Minibinder variants against a pentapeptide repeat protein

The target was a pentapeptide repeat-containing protein from the Terrabacteria group, possibly a single domain of it.

Target sequence: MAAVEPLHLVGEDRCGEDLRDLDFTGAVFERCELRHADLSGVRTSGAVFTACDLAGVDLSASVHDGTAFVNCRLEGARLSTARFVGCKLTGSELTATTLLGFEIDGGDWTYVNLRGTDLRRMRLAGLRLAHADLGGADLRGADLTGADLTGANVHGTRLRDAELTDARLDGVALADAELAGAVLDLGGAIRLAESLGAVVR

Starting binder, 75 residues: MNAEELAEEMLEAIKKSIDALFEFITALRFVLSRKGFSEEEINKIAEEALKGNAEKYLEKYKEEVFEYLEDKKRR

The site lay almost entirely in the target's loops, mixing charged residues such as K88, E93 and R115 with asparagines, alanines and the rings of Y111, H131 and H155. The binder set helix 2 across it, with further contacts mainly from helices 3 and 4. Every structure and binding effect described here was computed, not measured.

Each variant was compared with the parent, meaning the best design at that point. Mutated positions always refer to the binder.

Variant 1 combined A to S at position 46 with K to W at position 72. It ranked better and became the parent. In helix 3, serine rested against target Y111 as alanine had. In helix 4, tryptophan gave up the lysine's salt bridge to target E93 and only grazed target R73 and E75. Elsewhere, binder I18 gained packing against target N153 and H155, while binder K15 and R75 lost some of theirs. These shifts did not clearly explain the gain.

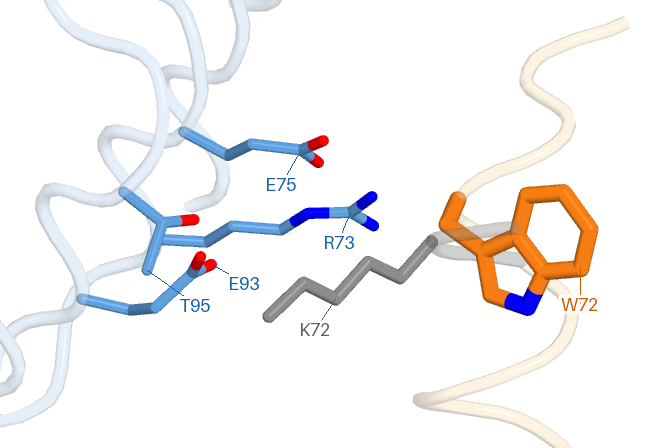
K to W at position 72 near target R73, E75 and E93, with the old side chain gray, the new one orange and target residues blue. Dashes in these pictures mark polar contacts in a single prediction; the text counts only contacts that most of the models share.

Variant 2 changed S to F at position 46, and predicted binding was far weaker. Serine had sat against target Y111, but with phenylalanine the binder could not be placed reliably. A spot that accepted alanine and serine probably lacked room for a large ring.

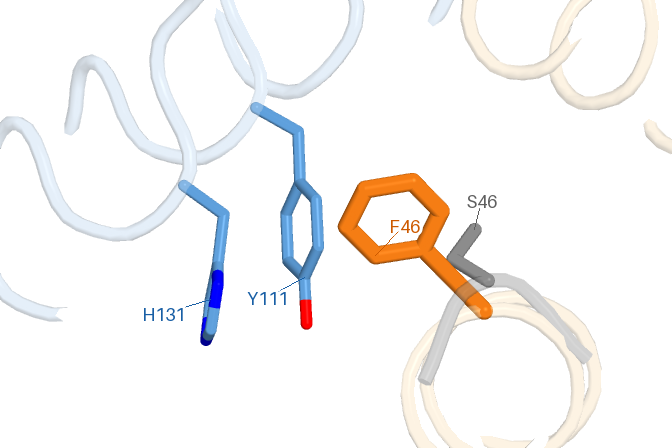
S to F at position 46, beside target Y111 and H131.

Variant 3 paired D to S at position 19 with R to Y at position 29. Predicted affinity fell sharply, and no dependable binding mode emerged. Both positions lay in helix 2. Binder D19 had formed a salt bridge with target R115 and hydrogen bonds with target N153 and H155. Binder R29 had hydrogen-bonded to target N71 and lain against target G91 and Y111. Losing either set of contacts could have been responsible.

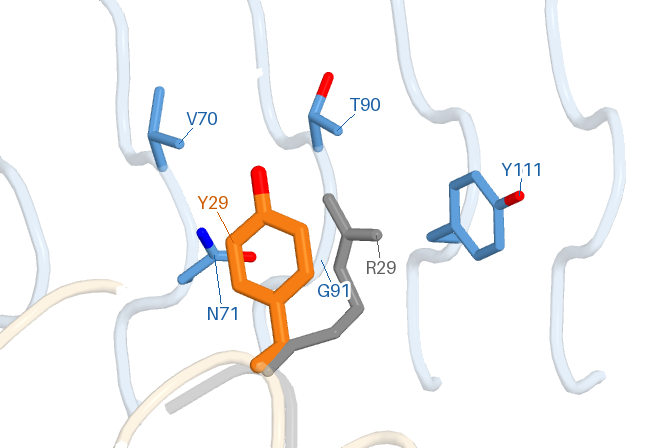
R to Y at position 29, overlaid on the parent's pose near target N71, G91 and Y111.

Variant 4, F to L at position 22 with D to M at position 71, ranked far worse. The phenylalanine in helix 2 had covered target H131, A132, D133 and N153, whereas leucine reached only D133 and N153. In helix 4, methionine removed an unfavorable approach to target D53, but also the aspartate's salt bridge to target R73. This variant could not separate the two effects.

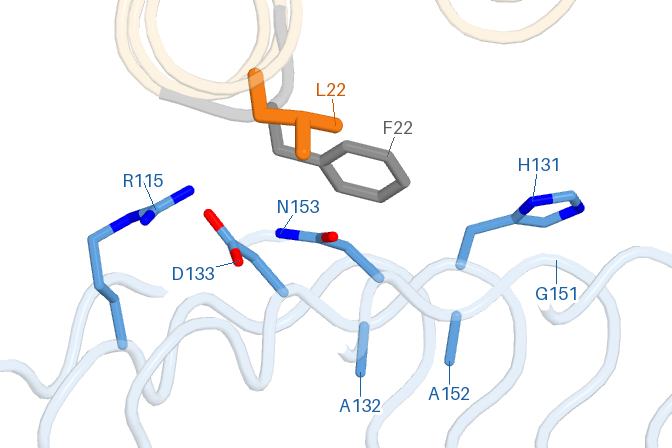
F to L at position 22, with target H131, A132, D133 and N153.

Variant 5 changed I to E at position 18. The mutation was expected to enhance affinity and was carried forward. Isoleucine, in helix 2, had packed against target N153 and H155, while glutamate merely brushed N153. Binder R75 regained its contact with target R35. A polar side chain may have suited this edge of the interface, although no new local bond accounted for the gain.

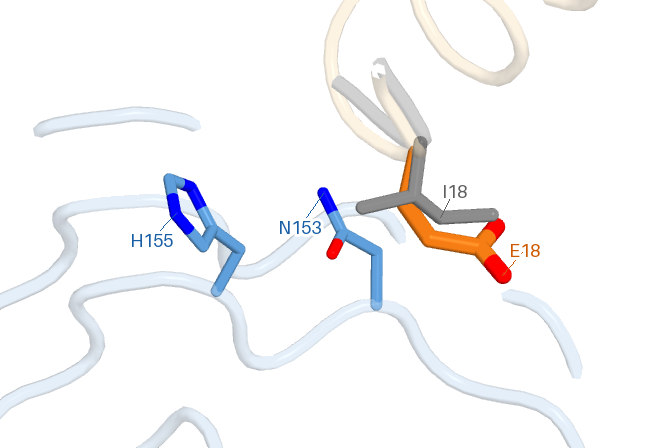
I to E at position 18, beside target N153 and H155.

Variant 6, I to V at position 42, was predicted to be tolerated, with no clear gain, so the parent kept isoleucine. Both side chains in helix 3 made only glancing contact with target N71, which suggested that the extra carbon did little for the interface.

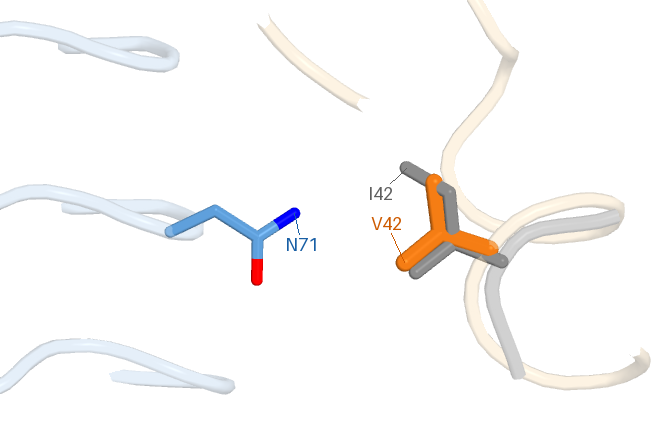
I to V at position 42, near target N71.

Variant 7 joined L to F at position 69 with W to K at position 72. Predicted affinity rose, and both mutations entered the parent. The returning lysine exchanged tryptophan's packing against target R73 for the salt bridge to target E93, and binder Y68 gained a hydrogen bond to that same glutamate. Neither residue at position 69 touched the target consistently. Charge pairing was a plausible cause, but phenylalanine might also have altered how helix 4 sat within the binder.

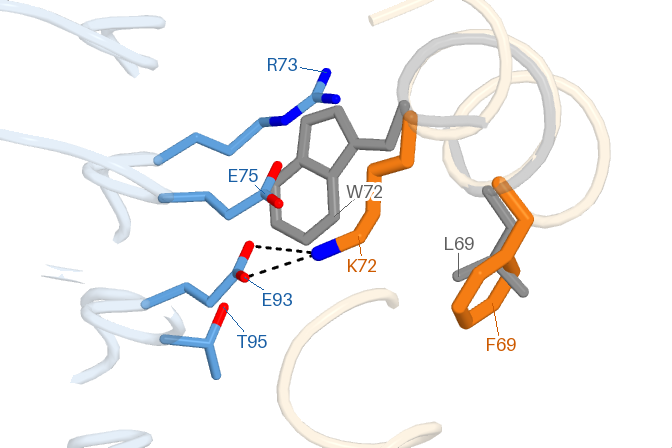
W to K at position 72 and L to F at position 69, with target R73, E75 and E93.

Variant 8 changed E to N at position 18 and ranked about the same, leaving glutamate in the parent. Asparagine likewise only skimmed target N153. The earlier benefit at this position therefore seemed not to require a negative charge.

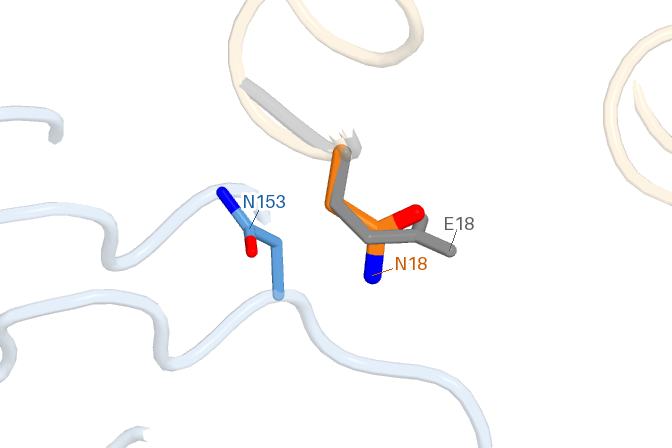
E to N at position 18, next to target N153.

Variant 9 carried R to E at position 29 and S to V at position 33. The pair was predicted to be severely damaging, and gave no trustworthy model of the complex. Both original side chains had leaned on target N71. Glutamate shortened one and reversed its charge, while valine put a branched, nonpolar group in place of the other. Either might have disturbed the fit.

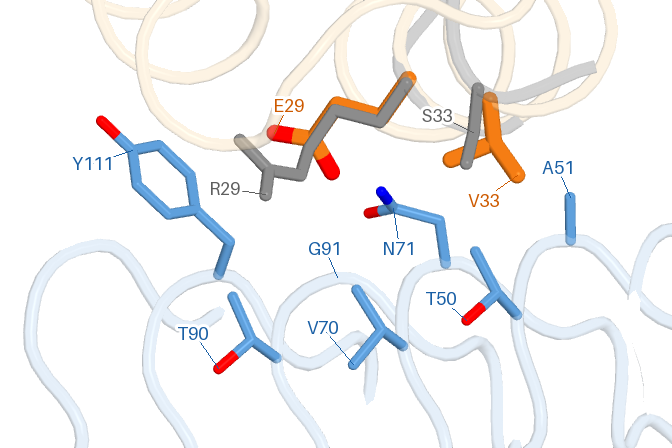
R to E at position 29 and S to V at position 33, overlaid on the parent's pose near target A51, N71 and Y111.

Variant 10 combined R to K at position 29 with E to Q at position 39, and predicted binding was much weaker. Lysine stayed against target Y111 and hydrogen-bonded to its backbone, but lost the arginine's contacts with target N71 and G91. In helix 3, glutamine traded a salt bridge with target K88 for a hydrogen bond to target N71. Binder F22 also slipped off target H131 and A132. Keeping a positive charge at position 29 was not enough, at least in this pairing.

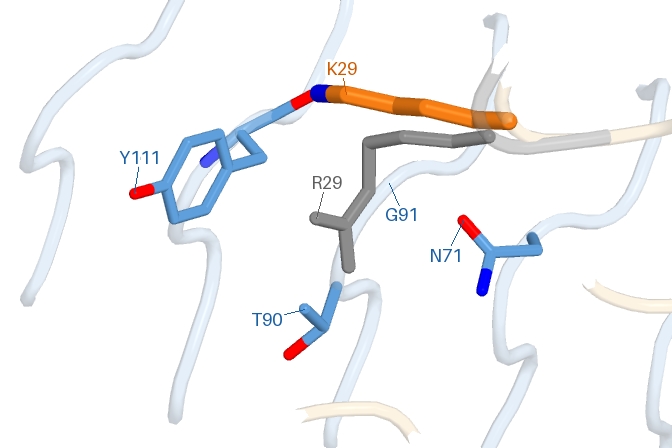
R to K at position 29, with target N71, T90, G91 and Y111.

Variant 11, F to M at position 22 plus R to M at position 29, ranked far worse. The binder's placement became uncertain. Methionine offered neither the flat ring that had covered target H131 and A132 nor the guanidinium group suited to bonding with target N71, so flexible nonpolar bulk appeared inadequate at one or both positions.

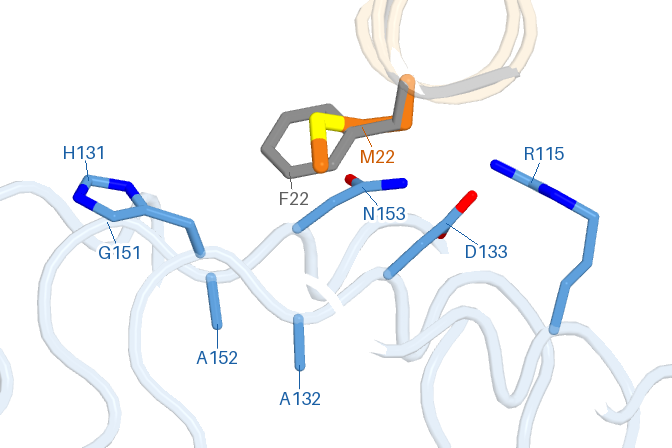
F to M at position 22, overlaid on the parent's pose by target H131, A132, D133 and N153.

Variant 12 changed F to L at position 22 alone, and predicted affinity fell steeply. Leucine again missed target H131 and A132, and neighboring binder D19 lost its hydrogen bonds to target N153 and H155. This mutation was thus enough for a large loss without the change at position 71 in variant 4. The ring probably both filled its own patch and helped hold helix 2 in register.

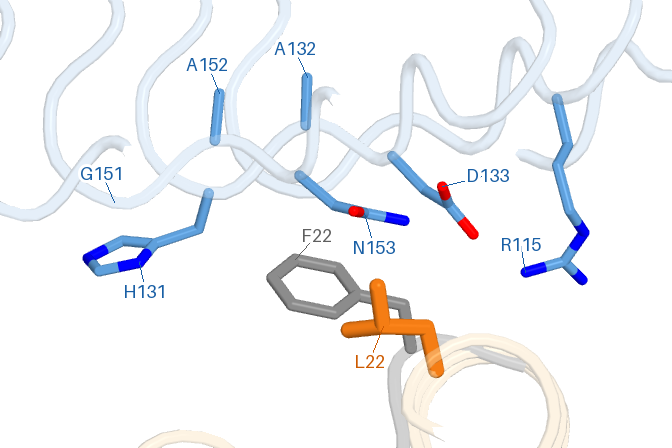
F to L at position 22, among target R115, H131, A132, D133 and N153.

Variant 13 made the single mutation R to A at position 29, which was predicted to be highly damaging. No convincing bound arrangement remained. A methyl group presumably could not span target N71, G91 and Y111 as arginine had, and it offered no hydrogen bond. Loss of this arginine could therefore have contributed to every paired variant that replaced it.

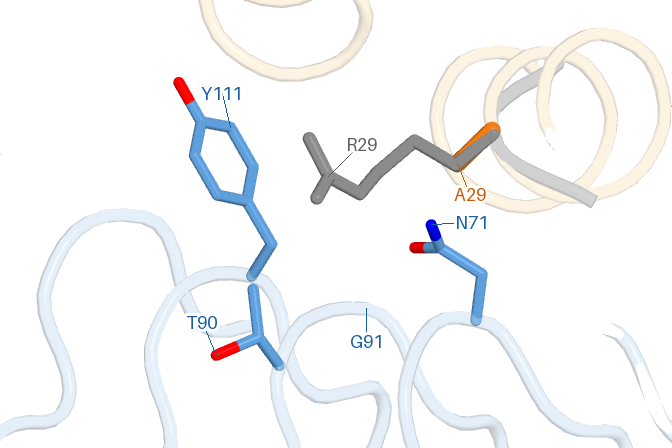
R to A at position 29, overlaid on the parent's pose beside target N71, G91 and Y111.

Variant 14 paired F to Q at position 22 with R to Y at position 29. Predicted binding was far weaker, and the modelled complex was too uncertain for its contacts to be read. Glutamine was probably a poor substitute for a ring against target H131 and A132, and tyrosine lacked arginine's charge and flexibility near target N71. Their separate shares remained unknown.

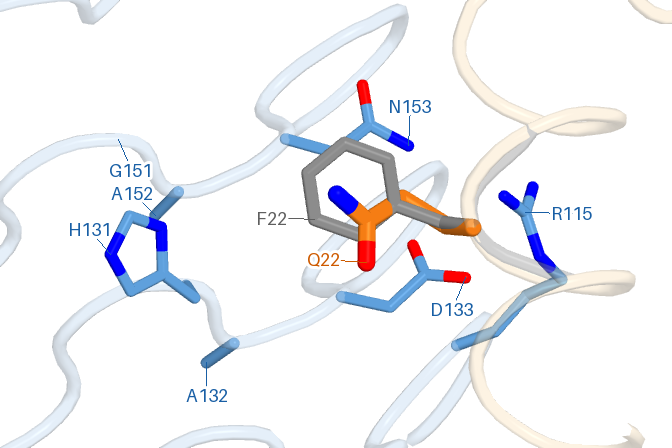
F to Q at position 22, overlaid on the parent's pose near target H131, A132, D133 and N153.

Variant 15, T to G at position 26 with K to R at position 72, ranked worse. Threonine had packed against target E93 and N113 and hydrogen-bonded to the latter. Glycine kept none of this and may also have loosened helix 2. Arginine retained the salt bridge to target E93 and added one to target E75, but came close to the positive target R73. The extra pairing apparently did not offset the costs.

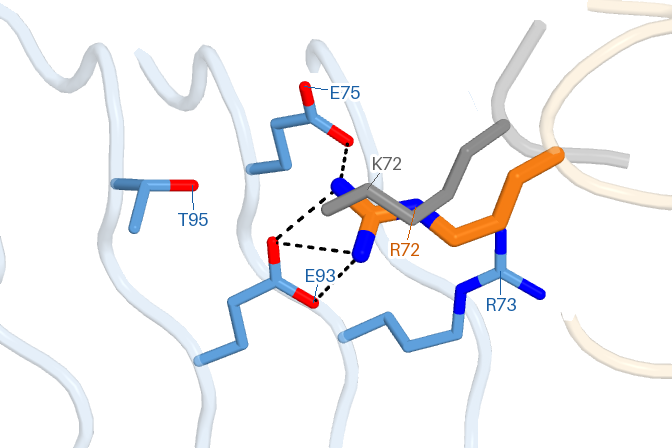
K to R at position 72, with target R73, E75 and E93.

Variant 16 combined F to G at position 30 with K to D at position 72, and was expected to reduce affinity. Glycine removed the ring in helix 2 that had lain against target A51 and R73. Aspartate replaced a salt bridge with a negative charge near target E75 and E93. Lost packing and repulsion were both reasonable explanations.

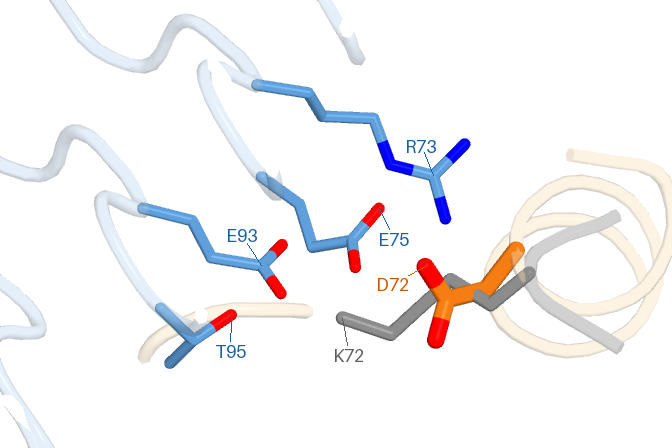
K to D at position 72, near target R73, E75 and E93.

The best design overall was variant 7, which ranked far better than the start and had a confidently predicted interface. It carried I to E at position 18, A to S at position 46 and L to F at position 69, with position 72 back at lysine.

Final sequence: MNAEELAEEMLEAIKKSEDALFEFITALRFVLSRKGFSEEEINKISEEALKGNAEKYLEKYKEEVFEYFEDKKRR

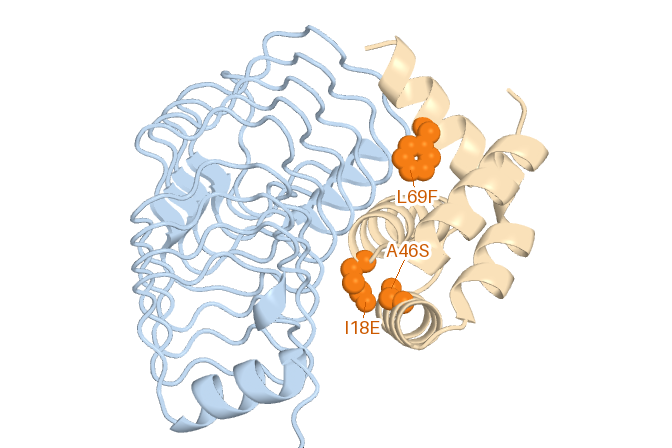
The whole final complex, with the target pale blue, the binder pale orange and side chains that differ from the start as orange spheres.

The predictions favored a binder anchored through helix 2 by F22, with its ring over target H131, A132, D133 and N153, and by R29, reaching target N71, G91 and Y111. A single mutation at either caused a large predicted loss. Evidence from paired mutations also supported keeping binder D19 opposite target R115, binder T26 bonded to target N113, binder F30 against target A51, a small serine at position 33 and binder E39 opposite target K88.

Around that core, the predictions favored a small residue at position 46, a polar one at position 18, and lysine at position 72 facing target E93, together with phenylalanine at position 69. Position 42 accepted isoleucine or valine. They argued against replacing binder F22 or R29, even with similar residues, and against a bulky ring at position 46. Less directly, they disfavored glycine on the contact face of helix 2 and an acidic residue at position 72.